Substitutions in a nanobody designed against methylglyoxal synthase

The target is bacterial methylglyoxal synthase: MKILIVTHDEVKPWQVKKLRRLFEPEEIKAVFSSSSSGVSTDIIEDQILQGGAVAFTHPDKDWLGVAVAVLNTAMSGKGMVLAFSGKKIIKITNGVISKH

The starting nanobody, numbered sequentially rather than by antibody convention, is: QVQLQESGGGLVQAGGSLRLSCVASGRISSSNVMVWFRQAPGKERKFVAAIDSRGTLYAESVKGRFTISRDNAKNTVHLQMNSLKPEDTAVYYCHSFDPDYFESYWGKGTQVTVSS

Predicted starting complex, target first:
């Protein structure tokens, strides 16, 4: 699967390493979330609908984007939302939460 | 249990305006995220707008034309739709998302048709 990281600053090396170990993704890309406009919801929705993952490094700053992503997993049954919470990753698929 | 009811849809000419309302029955926390989605014929549901206690978020295709607002006293969310285009033709769905329990509540939808 492919992972899209939504971040407000540079992605930390340990975050990339953790994502690679846990999910063995085909590809990891990153986009910046602007404090004034956030991140494009089209990018989030397209990633989920293609069966990919969207990973939020700052879910508290991007909460509406997280909500959009989670609702898309529930409506489509596709894709995955990942949210960094300290050292852990919260995984949401089809509206079901798990921690890693 | 929460039930959502959309209203305000209809037929309108391009360039016109409509105001959608979504009334919630039952308890909805002010911390809930209220969301509008739309589904055009033969397409998947797509995000339109969201609002919570901290702000709003819009799909790029509707920025500057649509405005989401919330009246907590009336348990109502509105979507003001201006400068309507035929591409805005869809069934519009209201949703309430509880961030604490990851629960969502769905409306039945209201049809919006924009003629050219």
């Amino acid at each position: 699967m492919k992972i899209l990281i939504v971040t407000h600053d540079e992605v930390k090396p340990w975050q990339v390493k953790k994502l690679r170990r846990l999910f063995e993704p085909e590809e990891i890309k990153a986009v910046f979330s602007s404090s004034s406009s956030g991140v494009s919801t089209d990018i989030i929705e397209d990633q989920i609908l293609q069966g990919g993952a969207v990973a939020f490094t700052h879910p508290d700053k991007d909460w509406l984007g997280v909500a959009v992503a989670v609702l898309n997993t529930a409506m489509s049954g596709k894709g995955m939302v990942l949210a960094f919470s300290g050292k852990k990753i919260i995984k949401i698929t089809n509206g079901v939460i798990s921690k890693h | 249990q929460v039930q959502l009811q959309e209203s305000g849809g209809g037929l309108v000419q391009a360039g016109g305006s409509l105001r959608l309302s979504c009334v919630a029955s039952g308890r909805i926390s002010s911390s809930n995220v209220m969301v509008w989605f739309r589904q055009a014929p033969g397409k998947e549901r797509k995000f339109v707008a969201a609002i919570d206690s901290r702000g709003t978020l819009y799909a790029e295709s509707v920025k500057g034309r649509f405005t989401i607002s919330r009246d907590n006293a009336k348990n109502t969310v509105h979507l003001q739709m201006n400068s309507l285009k035929p591409e805005d033709t869809a069934v519009y769905y209201c949703h309430s998302f509880d961030p604490d329990y990851f629960e969502s509540y769905w409306g039945k939808g209201t049809q919006v048709t924009v003629s050219s």

All structures and binding effects described here come from computation, not experiment.

The first mutant carries Phe97Met and Phe102Tyr in CDR3 and scores above the starting design, becoming the baseline. Met97 keeps the phenylalanine's contacts with target Ala67 and Val70 and adds Leu71, perhaps because a flexible chain follows this helix more closely. Tyr102 stays against target Val70, Ile92 and Ile97 but leaves Trp63. Neither substitution can be credited alone.

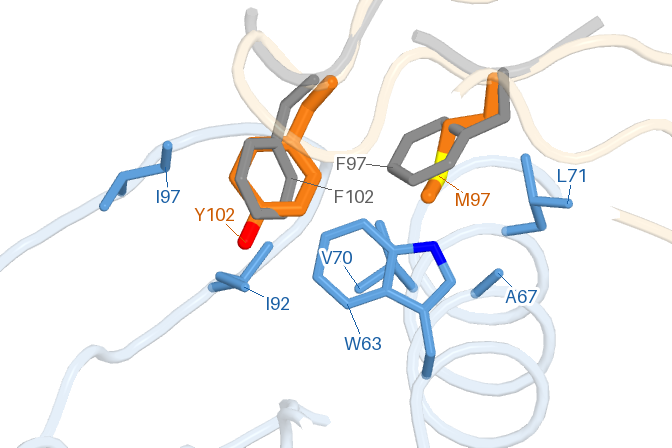
Phe97Met and Phe102Tyr near target Trp63, Val70, Leu71 and Ile92, with old side chains gray, new ones orange and target residues blue. Dashes in these pictures mark polar contacts in a single prediction; the discussion ignores those that don't recur across predictions.

Val33Asp, Leu57Glu and Asp100Gly together give a large predicted loss, and the mutant cannot be placed reliably on the target. In the baseline, CDR1 Val33 lies against target Trp63, Leu64 and Ala67, and CDR2 Leu57 against target Thr41 and Leu64, while CDR3 Asp100 has no lasting contact. Burying carboxylates on this mostly nonpolar surface is a likely cost.

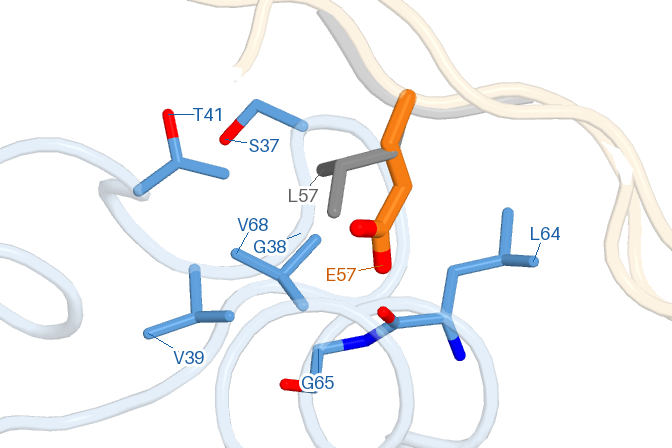
Leu57Glu, laid onto the earlier design's pose, near target Thr41 and Leu64.

The Ser31Val and Tyr102Arg mutant is disfavored by the calculation. Arg102 gives up the tyrosine's packing against target Val70, Ile92 and Ile97, although the nanobody's Tyr101 now reaches Val70. In CDR1, position 31 loses only a glancing contact with target Trp63, so the mismatch between arginine and a hydrophobic patch is the likelier cause.

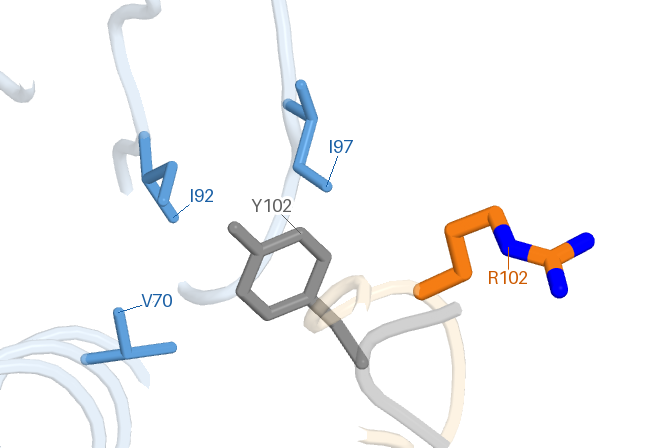
Tyr102Arg beside target Val70, Ile92 and Ile97.

Combining Asp52Ala, Gly55Lys and Leu57Tyr in CDR2 with Ser104Gly in CDR3 scores far below the baseline, with no dependable binding geometry. All three original CDR2 residues meet target Leu64, Gly55 only faintly, and Ser104 grazes target Leu71. Larger side chains may crowd Leu64, but the effects cannot be separated.

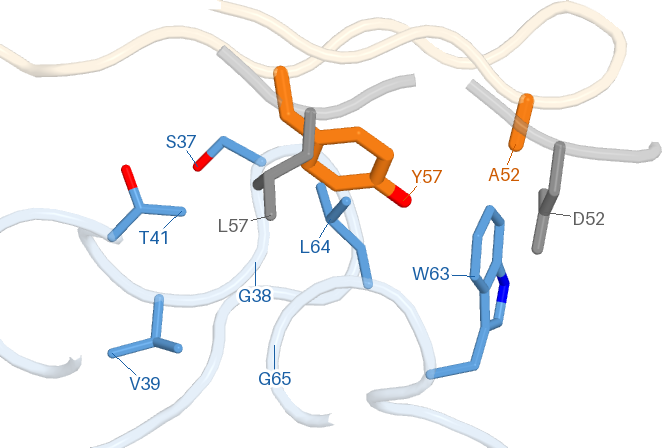
Leu57Tyr and Asp52Ala near target Thr41, Trp63 and Leu64.

Ala50Leu with Ser104Asp is strongly disfavored, and the arrangement of the complex becomes uncertain. Before substitution, CDR2 Ala50 lightly touches target Leu64, as Ser104 does target Leu71. Leucine may need more room than position 50 offers, and aspartate would put a charge beside a nonpolar side chain.

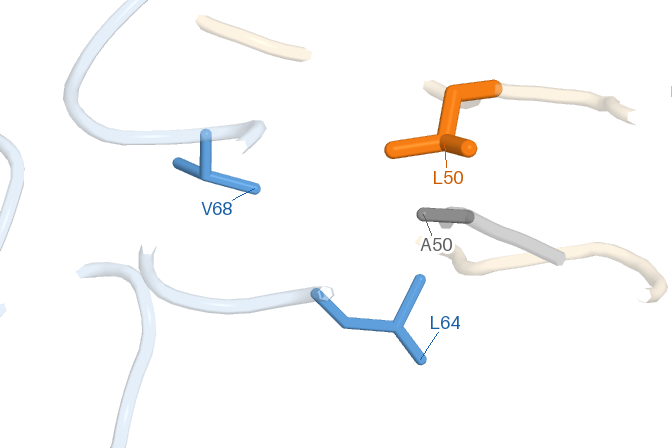
Ala50Leu beside target Leu64 and Val68.

The CDR2 pair Thr56Ser and Tyr58Asp brings a predicted loss. These positions remain at the fringe of target Leu64 and Thr41, respectively. Elsewhere, Met97 loses target Leu71, while Tyr102 gains target Ile90 and framework Trp106 gains target Ala74. These mixed shifts do not clearly explain the result.

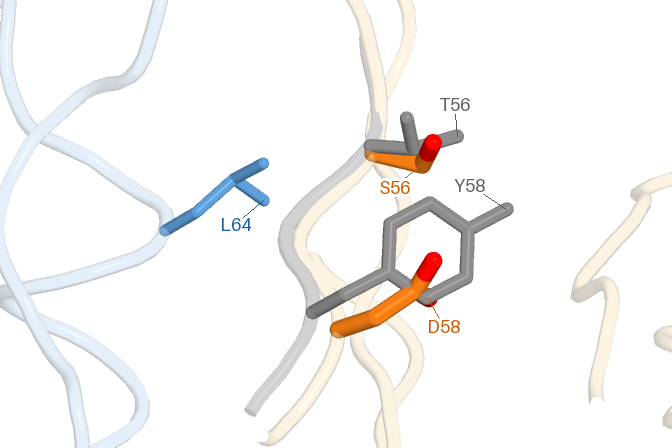
Thr56Ser and Tyr58Asp near target Leu64.

With Val33Arg, Asp52Pro, Thr56Ile and Ser104Pro, the nanobody falls far below the baseline and has no trustworthy modelled position. Arginine replaces a compact valine that sits against target Trp63, Leu64 and Ala67, and probably fits poorly there. The prolines could also distort the backbone near target Leu64 and Leu71, while Thr56 has only a marginal contact to lose.

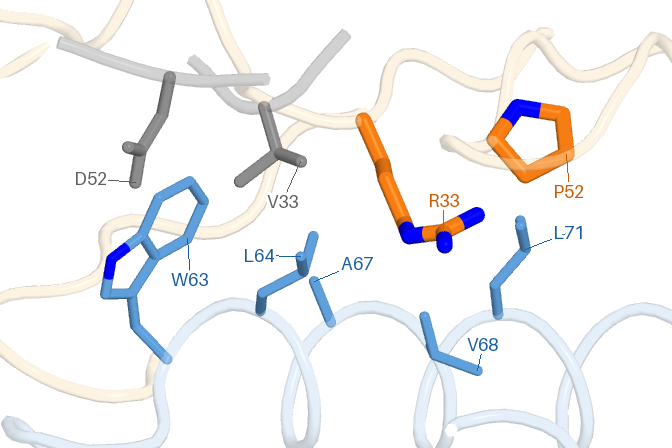
Val33Arg and Asp52Pro near target Trp63, Leu64 and Ala67.

Ser31Asp, Asp52Gly, Leu57His and Tyr102Leu produce a large predicted loss, leaving no well-defined complex. The substitutions remove two side chains that rest on target Leu64, Asp52 and Leu57, along with the ring covering target Val70, Ile92 and Ile97. They also add a charge near target Trp63. Any of these could contribute.

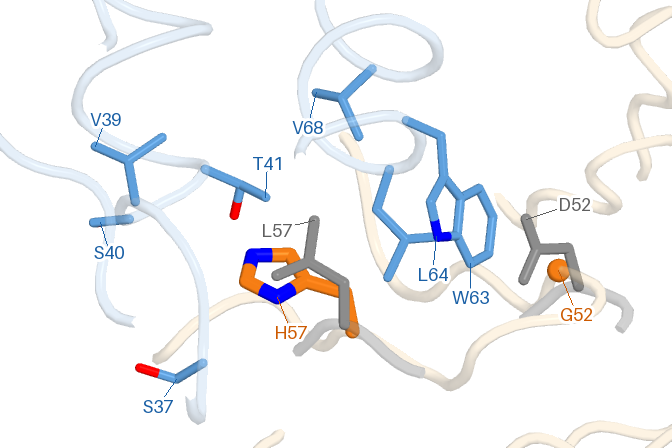
Leu57His and Asp52Gly near target Thr41, Trp63 and Leu64.

Ser53Gly in CDR2 with His95Asn in CDR3 is favored by the calculation and becomes the baseline. Position 53 makes no consistent target contact in either form, and Asn95 lies against target Leu71 just as histidine does. The contacts do not account for the gain.

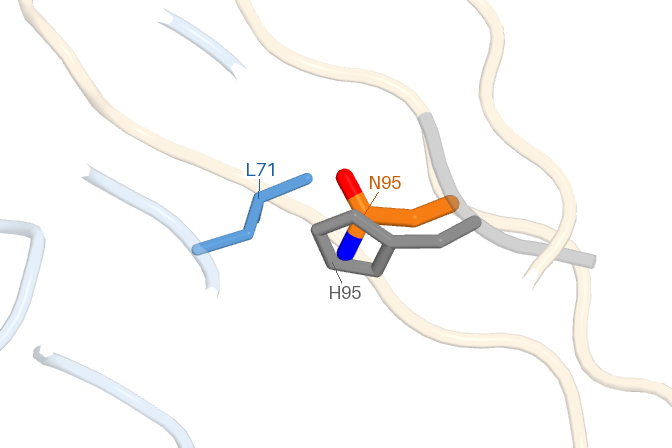
His95Asn beside target Leu71.

The Val33Leu and Ala59Pro mutant scores far below this baseline. Leu33 meets the same target residues as valine, Trp63, Leu64 and Ala67, and CDR2 Pro59 brushes target Asp42 as well as Thr41. Target Trp63 gains a contact with the nanobody's Arg54 and loses one with Met97. Such modest changes leave the size of the loss unexplained, though crowding at 33 or backbone strain at 59 is possible.

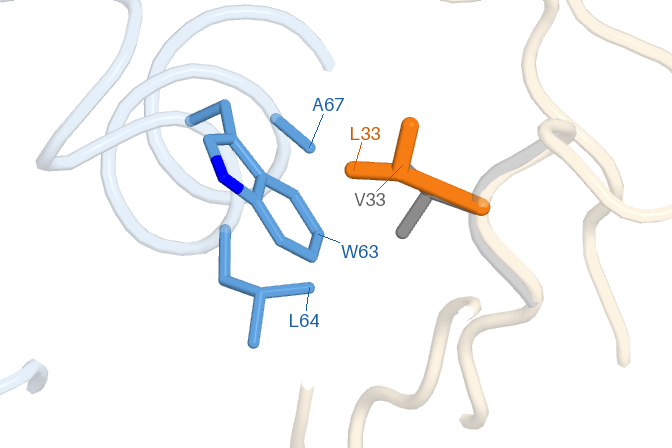
Val33Leu beside target Trp63, Leu64 and Ala67.

Val35Ile in CDR1, with Pro99Met and Tyr102Trp in CDR3, yields a predicted gain, and all three enter the baseline. Trp102 retains target Trp63, Val70 and Ile92, which tyrosine contacts in the preceding baseline, and adds target Val66 and a backbone-to-backbone hydrogen bond with target Gly95. Met99 reaches target Ala67 as well as Trp63, and Ile35 stays on target Leu71. A few contacts elsewhere lapse. The broader indole plausibly covers the hydrophobic patch better, but its contribution is not isolated.

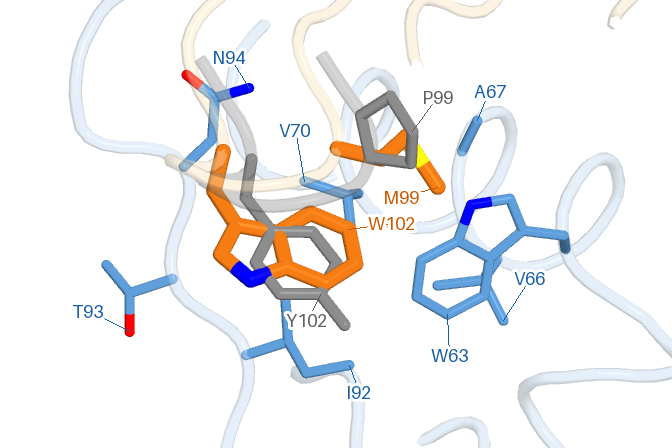
Tyr102Trp and Pro99Met near target Trp63, Val66, Ala67, Val70 and Ile92.

The CDR3 substitutions Asn95His, Asp98Glu and Ser104Leu score about level with the baseline and are not kept. Leu104 packs against target Val70, Leu71 and Gly95, where serine only skims the surface. His95 remains on target Leu71, and Glu98 has no stable partner. Other nanobody residues gain contact with target Trp63, but Met97 loses target Leu71, Met99 loses target Ala67, and framework Lys46 loses a salt bridge to target Asp42. These changes may cancel.

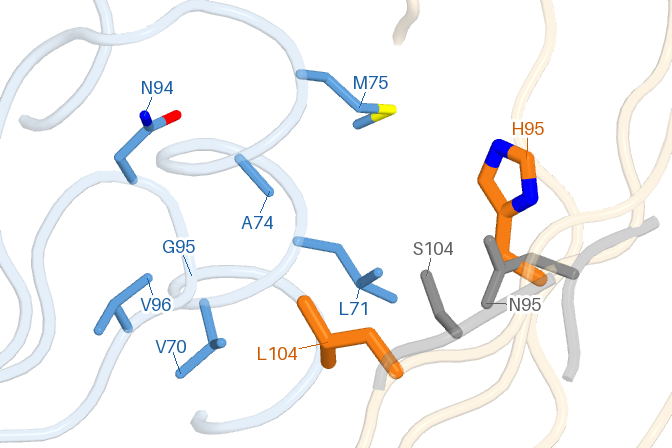
Ser104Leu and Asn95His near target Val70, Leu71 and Gly95.

Asn95His and Ser104Leu alone also leave the prediction essentially unchanged, so the baseline stands. Leu104 again meets target Val70 and Leu71, with the same exchanges elsewhere. Comparison with the previous mutant suggests that Asp98Glu matters little in this setting.

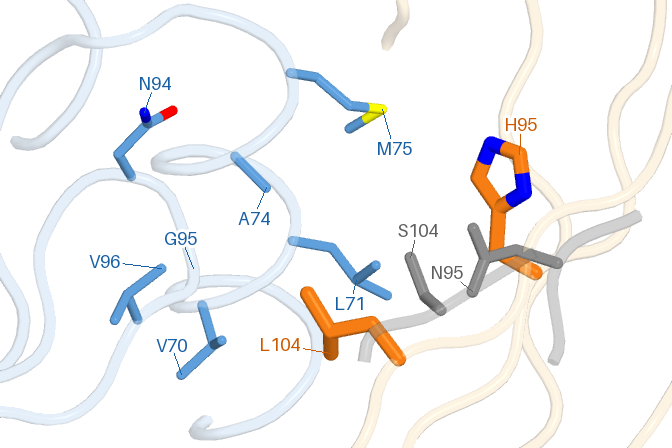
Ser104Leu and Asn95His near target Val70, Leu71, Ala74 and Met75.

Trp102Tyr with Ser104Val is disfavored by the calculation. Tyr102 contacts target Ile92 and Ile97 but lacks the tryptophan's packing against target Trp63, Val66 and Val70, and its backbone hydrogen bond. Val104 settles on target Leu71 and Ile35 gains target Ala67, apparently without making up for the smaller ring.

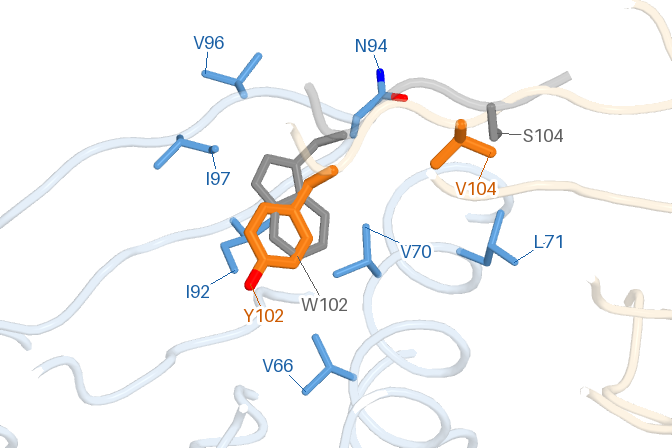
Trp102Tyr and Ser104Val near target Val66, Val70, Leu71 and Ile92.

Arg54Ser, Met99Pro and Ser104Leu give neither a clear predicted gain nor a loss, and are not carried forward. In CDR2, Ser54 drops the arginine's hydrogen bond to the backbone of target Asp60. Pro99 keeps target Trp63 but not Ala67, and Trp102 loses its backbone hydrogen bond. New packing by Leu104 against target Val70, Leu71 and Gly95 may compensate.

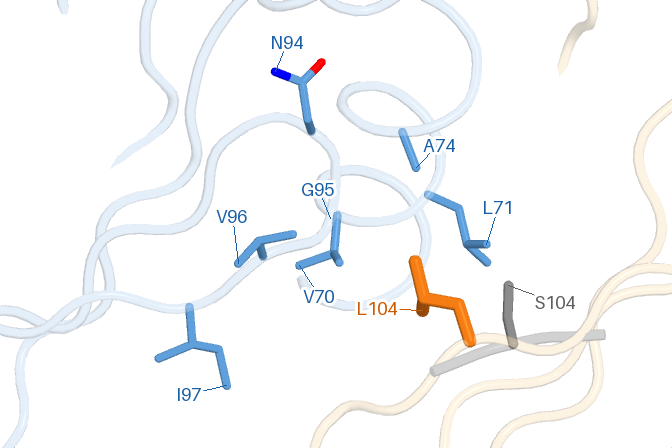
Ser104Leu beside target Val70, Leu71 and Gly95.

A mutant bearing Ala50Met, Arg54Tyr, Met97Phe and Glu103Met is strongly disfavored, and no reliable complex emerges. It replaces the arginine bonded to target Asp60, the methionine on target Ala67, Val70 and Leu71, and the CDR3 glutamate on target Val96. As with Ala50Leu, crowding near target Leu64 is plausible, although neither enlargement of position 50 is tested alone.

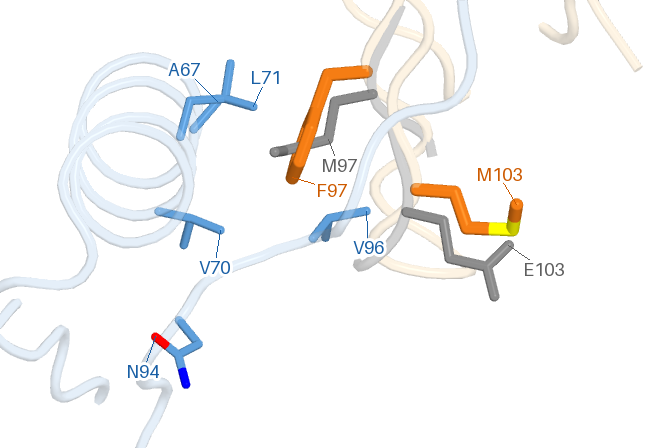
Met97Phe and Glu103Met near target Ala67, Val70, Leu71 and Val96.

Asn95His, Asp98Glu, Met99Pro and Ser104Leu together score above the baseline and are retained. Leu104 lies against target Val70, Leu71 and Gly95, His95 stays on target Leu71, and Pro99 rests on target Trp63, which Glu98 just reaches. Val33 and Met97 also gain target Trp63 and Ile35 gains target Val68, while Met97 leaves target Leu71 and Trp102 loses its backbone hydrogen bond. Only Met99Pro separates this mutant from the neutral Asn95His, Asp98Glu and Ser104Leu combination, so proline appears to help, perhaps by stiffening CDR3. The benefit seems to depend on context, since proline with Arg54Ser and Ser104Leu gives no gain.

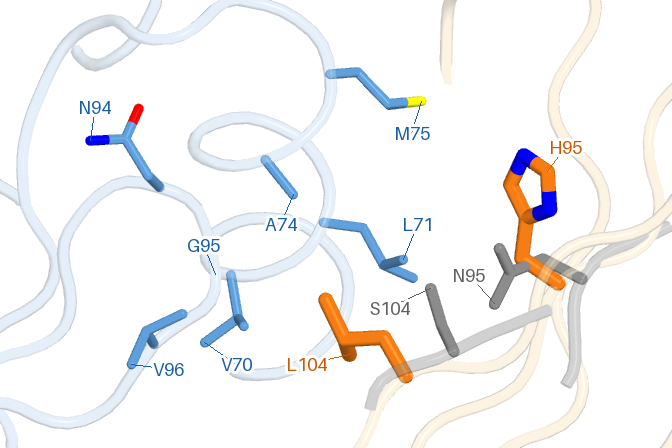
Ser104Leu and Asn95His beside target Val70, Leu71, Met75 and Gly95.

This mutant is the best design overall and scores far above the start, from which it differs by Val35Ile, Ser53Gly, Phe97Met, Asp98Glu, Phe102Trp and Ser104Leu. Its interface is predicted with confidence.

Its sequence is: QVQLQESGGGLVQAGGSLRLSCVASGRISSSNVMIWFRQAPGKERKFVAAIDGRGTLYAESVKGRFTISRDNAKNTVHLQMNSLKPEDTAVYYCHSMEPDYWELYWGKGTQVTVSS

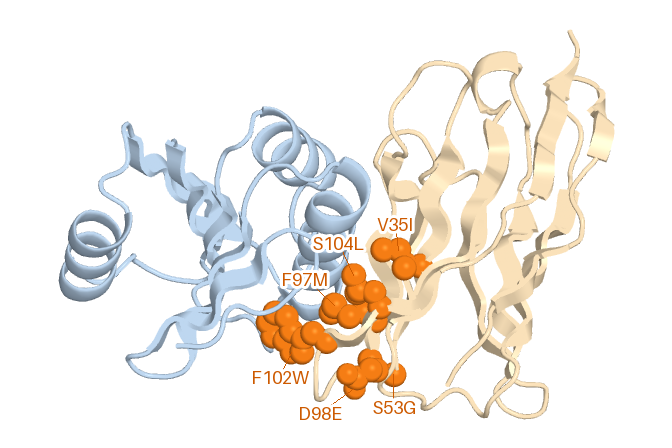
The whole final complex, with the target pale blue, the nanobody pale orange and side chains that differ from the start as orange spheres.

The predictions favor a nanobody that covers the target's helical face from Trp63 to Met75, and the adjoining Ile90, Ile92 and Ile97, with well-fitted nonpolar side chains. In CDR3, that means a large aromatic at 102, a flexible methionine at 97, and proline at 99 in combination with leucine at 104. The nanobody's Val33, Ile35 and Leu57 supply aliphatic packing, supported by framework Phe37, Phe47 and Trp106. Polar contacts lie at the margins, where Lys46 pairs with target Asp42 and Glu45, and Arg54 bonds to the backbone of target Asp60. The calculation disfavors mutants that put charge at nanobody positions 33, 57, 102 or 104, enlarge Val33 or Ala50, replace Asp52, or shrink the ring at 102. Because every mutant carries several substitutions, these preferences for single positions remain inferences.